Mutational analysis of a minibinder against UPF0251 protein Moth_1655

The starting design is a 67-residue minibinder that lays two helices and a short strand against its target, the UPF0251 protein Moth_1655. All structures and effects are computed, with designs compared by their predicted interfaces, and none is measured.

Target sequence: MPRPPICRRVEFLPGVTYFKPAAVPLRELEEVVLAVEELEAIRLKDKEGLEQEDCAARMGVSRPTFVRILNSARDKVADALVNGKAIRVEGGYYHLVGPKVRCRRCGHEWEPEQGGKEACPRCGSEELAGRGPGRGRCHRHGRFGEGEH

Starting binder sequence: GDAAAAAAFQYFYDIIIAAVQNIAKNGNDDDDDDDDDGDDDGDTAAIARRVLPWLRNRRSWVVVRPS

Predicted starting complex, target first:
Amino acid sequence: MPRPPICRRVEFLPGVTYFKPAAVPLRELEEVVLAVEELEAIRLKDKEGLEQEDCAARMGVSRPTFVRILNSARDKVADALVNGKAIRVEGGYYHLVGPKVRCRRCGHEWEPEQGGKEACPRCGSEELAGRGPGRGRCHRHGRFGEGEH
Amino acid sequence: GDAAAAAAFQYFYDIIIAAVQNIAKNGNDDDDDDDDDGDDDGDTAAIARRVLPWLRNRRSWVVVRPS
């Protein structure tokens, strides 16, 4: 493509980098590289069951862009499974985000800073509800993002 | 540890199996798309149907963290 892709919003990162056949050592396997946003597209559409428009909105891309990412991801998964390749999750162009956390005591919502439990910035309660944490990083407009998570 | 690895396996496995099940189920049709027989790529759907039994055998698959 003539231009870098737009930054995709990704709500989760995997805790591991490979999924592979058990019987073959990793060094003997070919690899299929699945970008982080490709894994996210499969998660949103196939695991969560969202419609394409909702998936695209969550990722911050157009629906046609989402469809291209999804199709690429599905083709890679199918290739790896049929041909006995390892699936490696690496790379991509994304901004890691999390859903907002809600304080169960006062109802305040915010985006928590990286990992783990936080206290409500409004009332100090540690009783929180919400999805996993997210701290985004994306290389838009040069080196805007900082560090890796 | 071992608990973290098991959780990571379940997470990755759930995503992969869901994707393959959807591809195999309709190859051409998701649960929220039009239920016409969409022309999604018959080769991919046939591939998914072929591998799904082996994918469901969880013992055939592992996750690895590079050291």

Residues belong to the binder unless marked as the target's. In the first helix, Phe12, Ile15 and Ile16 cover a hydrophobic patch that includes target Phe19, Leu39 and Val77, while Asn22 hydrogen-bonds to target Asp46. An acidic loop follows, reaching target Lys45 and Arg74. The second helix rests on target Leu81 and Val82, and the strand pairs with the backbone of target Tyr18 and Lys20. Each step mutates the template, meaning the best design so far.

Step 1. The predicted binding verdict for Asp30Ser + Val62Ser + Arg65Lys is steady. Loop residue 30 loses its salt bridges to target Lys45 and Arg74, but Asp29 takes up the latter, which may compensate. Ser62 keeps the strand's backbone bond to target Lys20, and Lys65 still touches target Val16. The template stays.

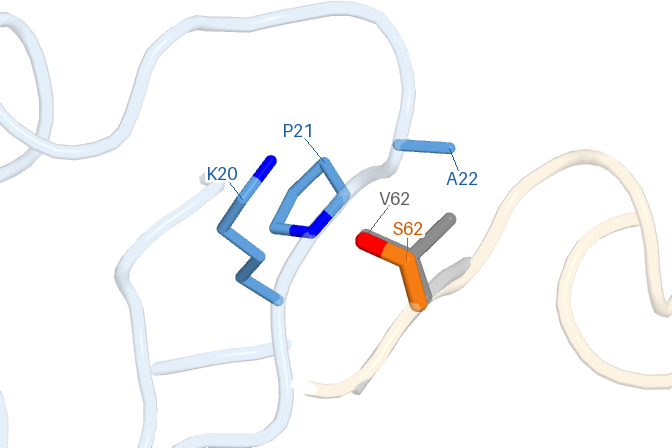
Val62Ser beside target Lys20, Pro21 and Ala22, with the old side chain gray, the new one orange and target residues blue. Only one of the repeated predictions is pictured each time, with dashes for its possible hydrogen bonds; the text counts only contacts that most of the models share.

Step 2. With Ala8Leu + Asn22Leu + Ser60Ile, the binder is predicted to bind less readily. In the template, Ala8 touches target Val16, Asn22 hydrogen-bonds to target Asp46, and Ser60 makes a backbone bond to target Ala22. The variant cannot be placed reliably and is dropped. Leucine's inability to replace the Asn22 side-chain bonds is one possible cause.

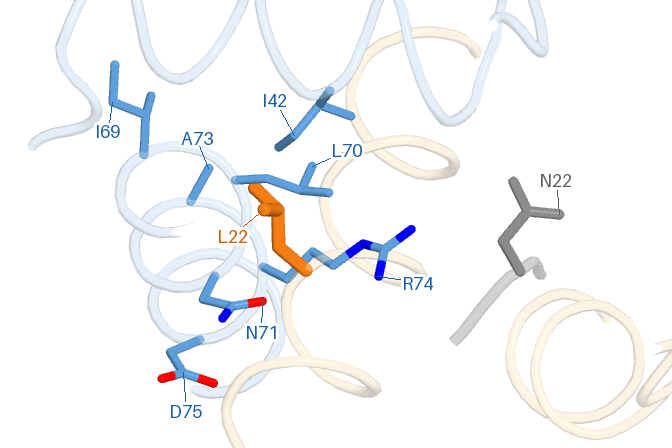
Asn22Leu, overlaid on the template's pose, with target residues including Ile42, Leu70 and Arg74.

Step 3. The effect of Phe9Leu + Thr44Glu + Leu55Glu is to lower predicted affinity. Phe9 and Thr44 only graze the target, whereas Leu55, in the second helix, rests against target Phe19. No dependable pose emerges, but a charge beside that aromatic ring is plausibly costly, as is an acid at position 44 near target Asp75. None is kept.

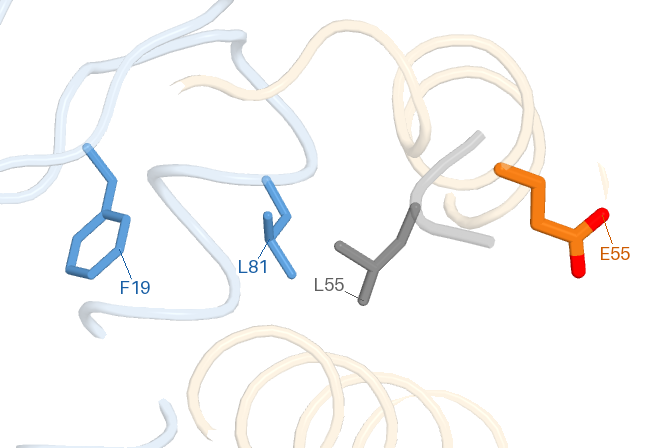
Leu55Glu with target Phe19 and Leu81.

Step 4. For Ile15Lys + Val64Lys + Pro66Val, the computed verdict is worse binding. In the template, Ile15 sits against target Leu39, Ile42 and Arg43, while Val64 and Pro66 both meet target Tyr18. The variant has no trustworthy placement and is set aside. Putting lysines at two packing positions may be responsible, though neither is tested alone.

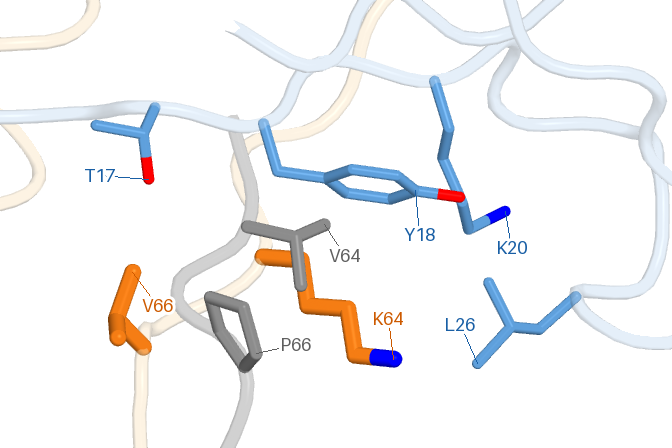
Val64Lys + Pro66Val with target Thr17, Tyr18, Lys20 and Leu26.

Step 5. Carrying Ile15Val + Ala18Ser + Asp30Glu, the binder is expected to bind about as before. Val15 and Ser18 keep the first helix's partners, suggesting room for modest changes there. Glu30 retains the salt bridge to target Arg74 and trades target Lys45 for target Gln52. The starting design remains the template.

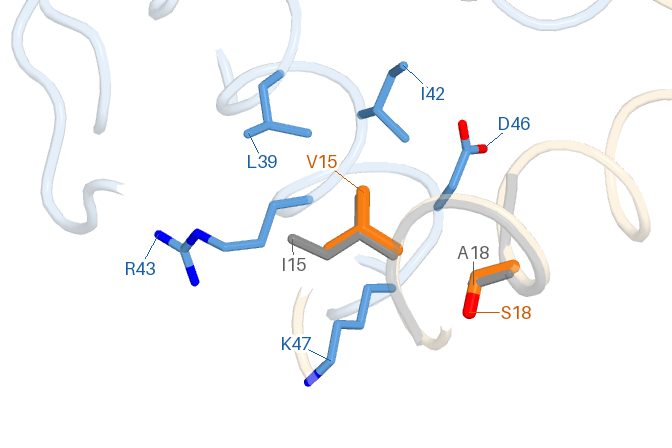
Ile15Val + Ala18Ser with target Leu39, Ile42, Arg43, Asp46 and Lys47.

Step 6. Together, Ala8Arg + Val64Ile + Arg65Ile raise predicted affinity. Where Ala8 touches target Val16, Arg8 hydrogen-bonds to the backbone of target Gly15. The larger Ile64 reaches target Leu26 and adds a backbone bond to target Thr17, while Ile65 makes only glancing contact. The extended strand pairing and the Arg8 bond may outweigh contacts lost by Tyr11 and Asp14. This variant becomes the template.

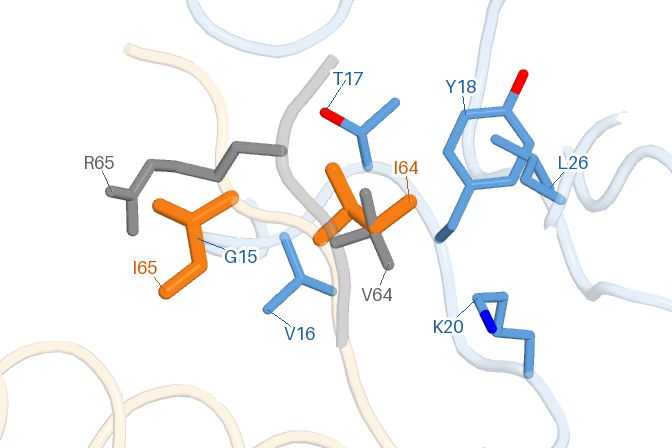
Val64Ile + Arg65Ile with target Gly15 through Tyr18, Lys20 and Leu26.

Step 7. The verdict on Ile16Met + Asp29Glu + Arg59Glu is improved binding, as modelled. Flexible Met16 keeps the contact with target Val77 and also reaches target Phe19. In the acidic loop, Glu29 hydrogen-bonds to target Gln52, where the shorter aspartate has no stable partner. Residue 59 stays peripheral, so added reach at 16 and 29 is the likelier explanation. All three are carried forward.

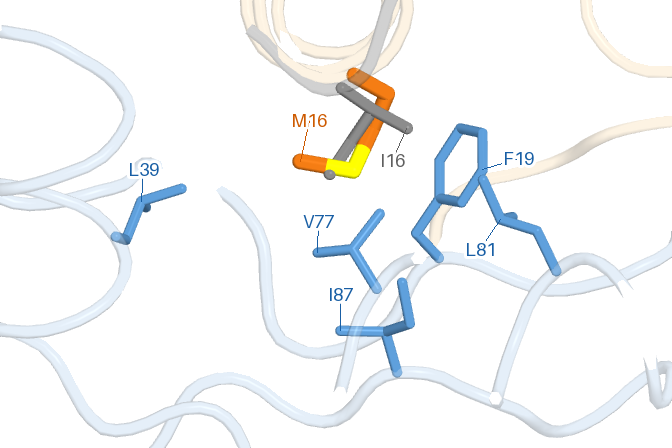
Ile16Met with target Phe19, Leu39, Val77, Leu81 and Ile87.

Step 8. With Thr44Ile + Ser60Gly, the binder is predicted to bind more readily. In the second helix, residue 44 exchanges a hydrogen bond to target Asp75 for packing against target Asp75 and Ala78, which may suit this surface better. Gly60 preserves the backbone bond to target Ala22, although Trp54 loses touch with target Pro21. Both mutations enter the template, their separate contributions unknown.

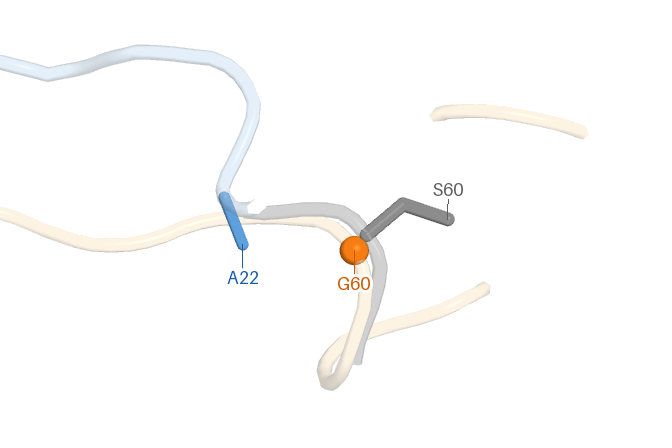
Ser60Gly with target Ala22.

Step 9. The effect of Asn22Pro + Pro66Val is to lower predicted affinity sharply. In the template, Asn22 bonds to target Asp46, and Pro66 lies against target Gly15, Val16 and Phe144. The variant finds no reliable pose and is discarded. Proline at 22 removes both the polar side chain and a backbone hydrogen, so it probably disturbs the helix as well as the contact.

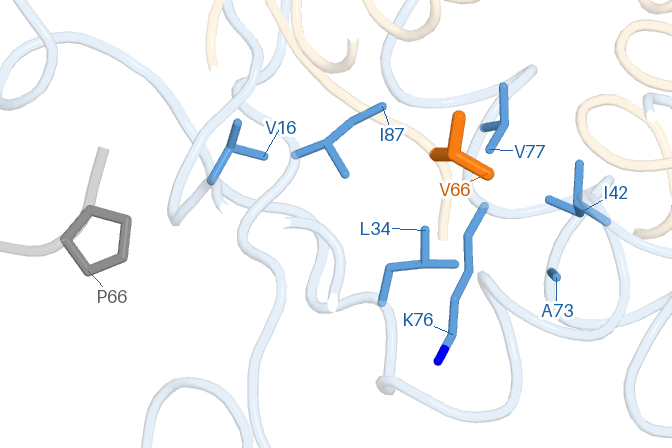
Pro66Val, overlaid on the template's pose, with target residues including Val16, Ile42 and Val77.

Step 10. For Ala4Glu + Asn22Pro + Val51Ile, the predicted verdict is much worse binding. Ala4 has no lasting target contact, and Val51 sits against target Leu81 and Val82. Placement is again uncertain. The proline shared with step 9 is the main suspect, although crowding by Ile51 cannot be excluded. The template is unchanged.

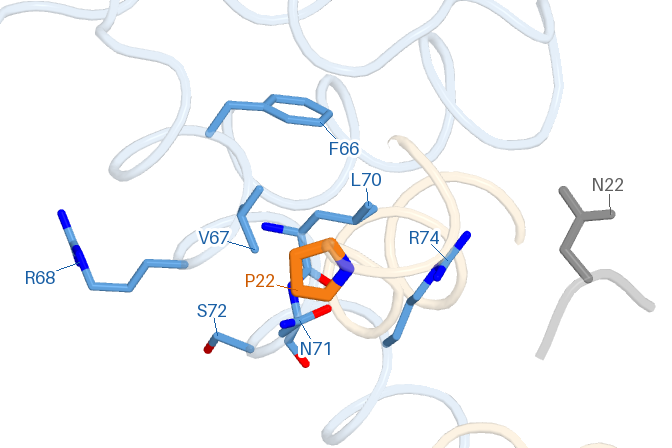
Asn22Pro, overlaid on the template's pose, with target residues including Val67, Leu70, Asn71 and Arg74.

Step 11. Given Asp14Glu + Arg50Ile + Gly60Met, the binder is expected to bind much as before. Helical positions 14 and 50 make little or no contact in either form. Met60 forms the same backbone bond to target Ala22 as glycine, so its side chain apparently adds little. The mutations are not retained.

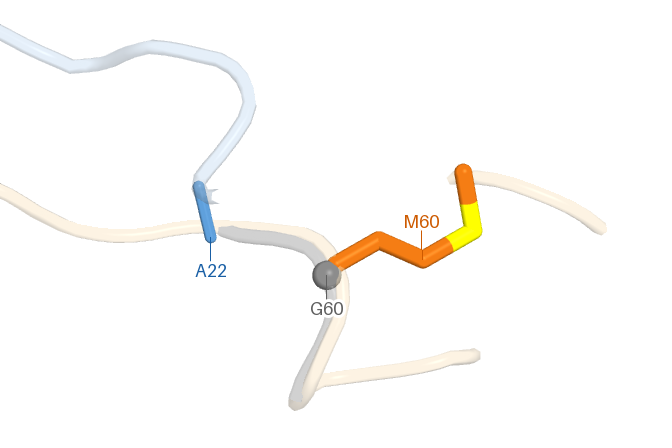
Gly60Met with target Ala22.

Step 12. Introducing Ile15Leu + Asn28Arg + Pro66Val raises computed affinity. Leu15 holds target Leu39, Arg43 and Lys47, while Ala19 takes over target Ile42. Loop residue 28 turns its hydrogen bond with target Asp75 into a salt bridge, and the Gly27 backbone gains a bond to target Arg74. Val66 swaps proline's contacts for packing and a backbone bond at target Thr17. The new polar links may explain the gain, and Val66 now seems an unlikely sole cause of the losses in steps 4 and 9. All three join the template.

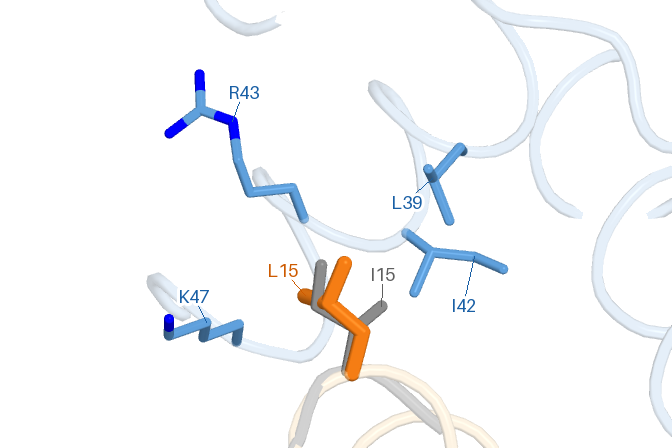
Ile15Leu with target Leu39, Ile42, Arg43 and Lys47.

Step 13. The modelled verdict on Asp30Gly + Val62Glu is roughly steady binding. Gly30 loses the loop's backbone bond to target Gln52, while Glu62 keeps its strand pairing and adds a salt bridge to target Lys20. The effects may cancel, or both may be small. The template stands.

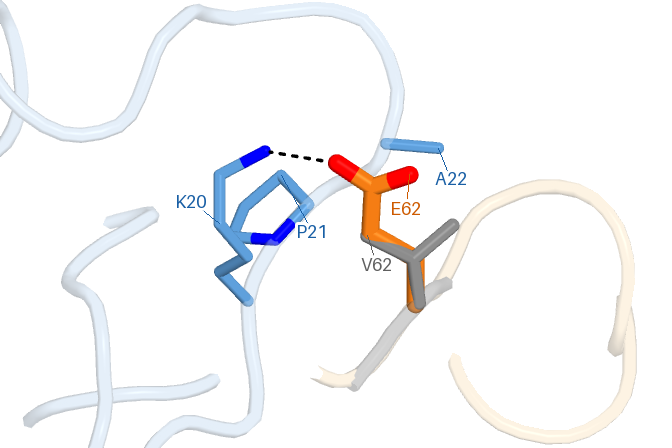
Val62Glu with target Lys20, Pro21 and Ala22.

Step 14. With Ala18Met + Ala19Gly, the binder is predicted to bind far less readily. Met18 adds contact with target Lys47, but Gly19 lacks the methyl group that meets target Ile42. Gly27 also loses its bond to target Arg74, and Ile64 leaves target Leu26. Glycine may loosen the helix, or the bulky methionine may shift it. Neither is kept.

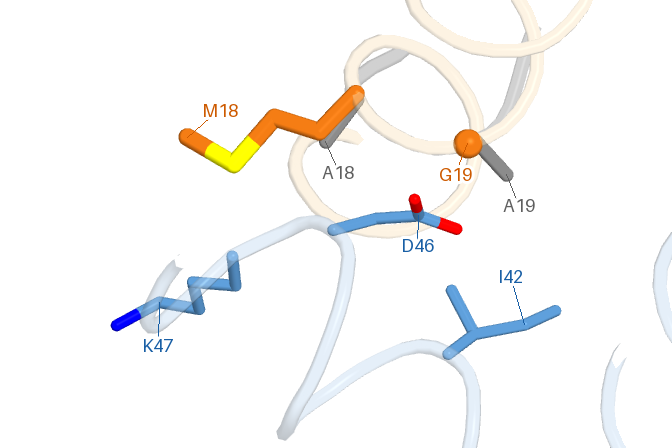
Ala18Met + Ala19Gly with target Ile42, Asp46 and Lys47.

Step 15. Together, Asn22Pro + Arg58Gly + Ser67Gln greatly lower predicted affinity. Loop residues Arg58 and Ser67 have no consistent target partners, whereas Asn22 bonds to target Asp46. As in steps 9 and 10, no credible pose results, which again points to proline in the helix. The variant is dropped.

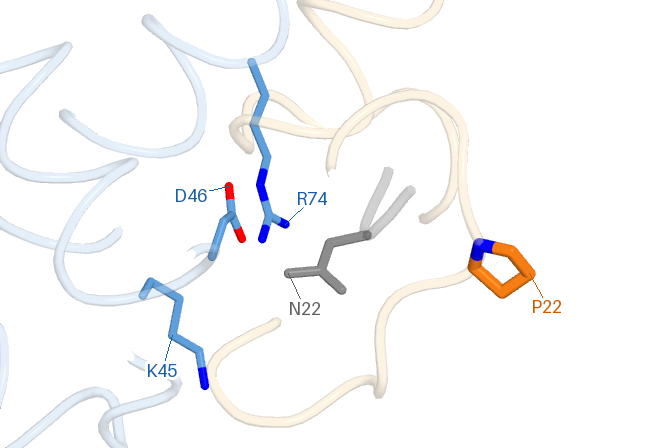
Asn22Pro, overlaid on the template's pose, with target Lys45, Asp46 and Arg74.

Step 16. For Phe9Met + Arg28Lys, the computed verdict is much worse binding. Lys28 keeps the salt bridge to target Asp75 but leaves target Asn71, and residue 9 loses its faint contact with target Phe19. Nearby packing rearranges: Met16, for example, leaves target Val77 as Ile23 reaches it. These modest shifts do not clearly explain so large a loss. The template is retained.

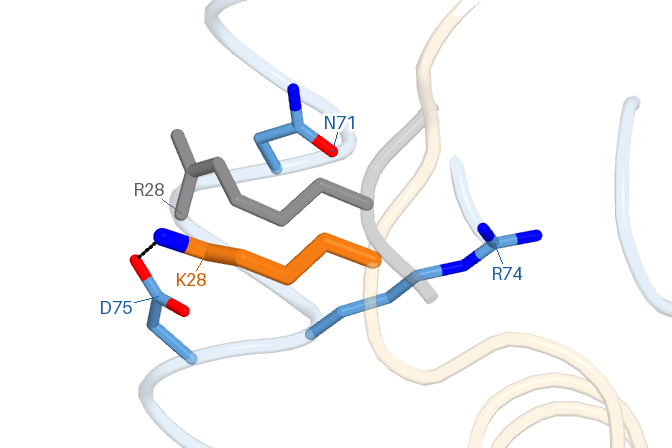
Arg28Lys with target Asn71, Arg74 and Asp75.

The best design is the template from step 12, which also carries the mutations of steps 6, 7 and 8. It is predicted to bind far better than the starting design, and its interface is modelled with confidence.

Final binder sequence: GDAAAAARFQYFYDLMIAAVQNIAKNGREDDDDDDDDGDDDGDIAAIARRVLPWLRNREGWVVIIVS

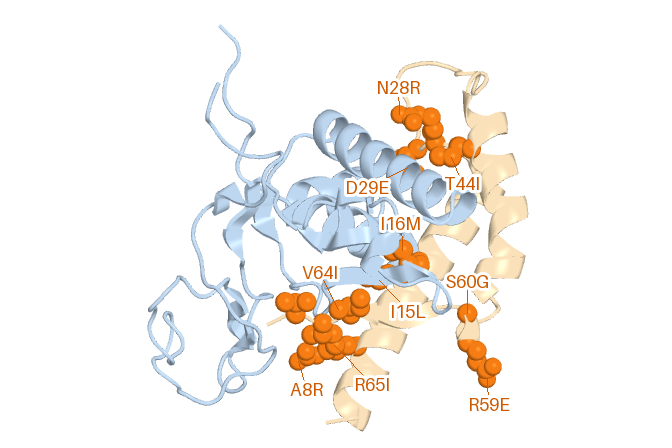
The final complex, with the target pale blue, the binder pale orange and side chains that differ from the start as orange spheres.

Against this target, the predictions favor a hydrophobic center. Phe12, an aliphatic residue at 15, Met16 and Ala19 cover the patch around target Phe19, Leu39, Ile42 and Val77. Nonpolar side chains at 44, 47, 51, 55 and 61 extend that cover over target Ala78, Leu81 and Val82. Alongside, backbone bonds run from target Thr17 to target Ala22, with branched, nonpolar Ile64 and Val66 at one end and more tolerant positions 60 and 62 at the other.

At the polar rim, the favored arrangement sets Asn22 against target Asp46, Arg28 against target Asn71 and Asp75, and Glu29 among target Lys45, Gln52 and Arg74. The predictions disfavor variants with proline or leucine at 22, charge at packing positions 15, 55 or 64, Ala18Met + Ala19Gly, or Phe9Met + Arg28Lys. Because every step combines mutations, preferences at single positions remain inferences.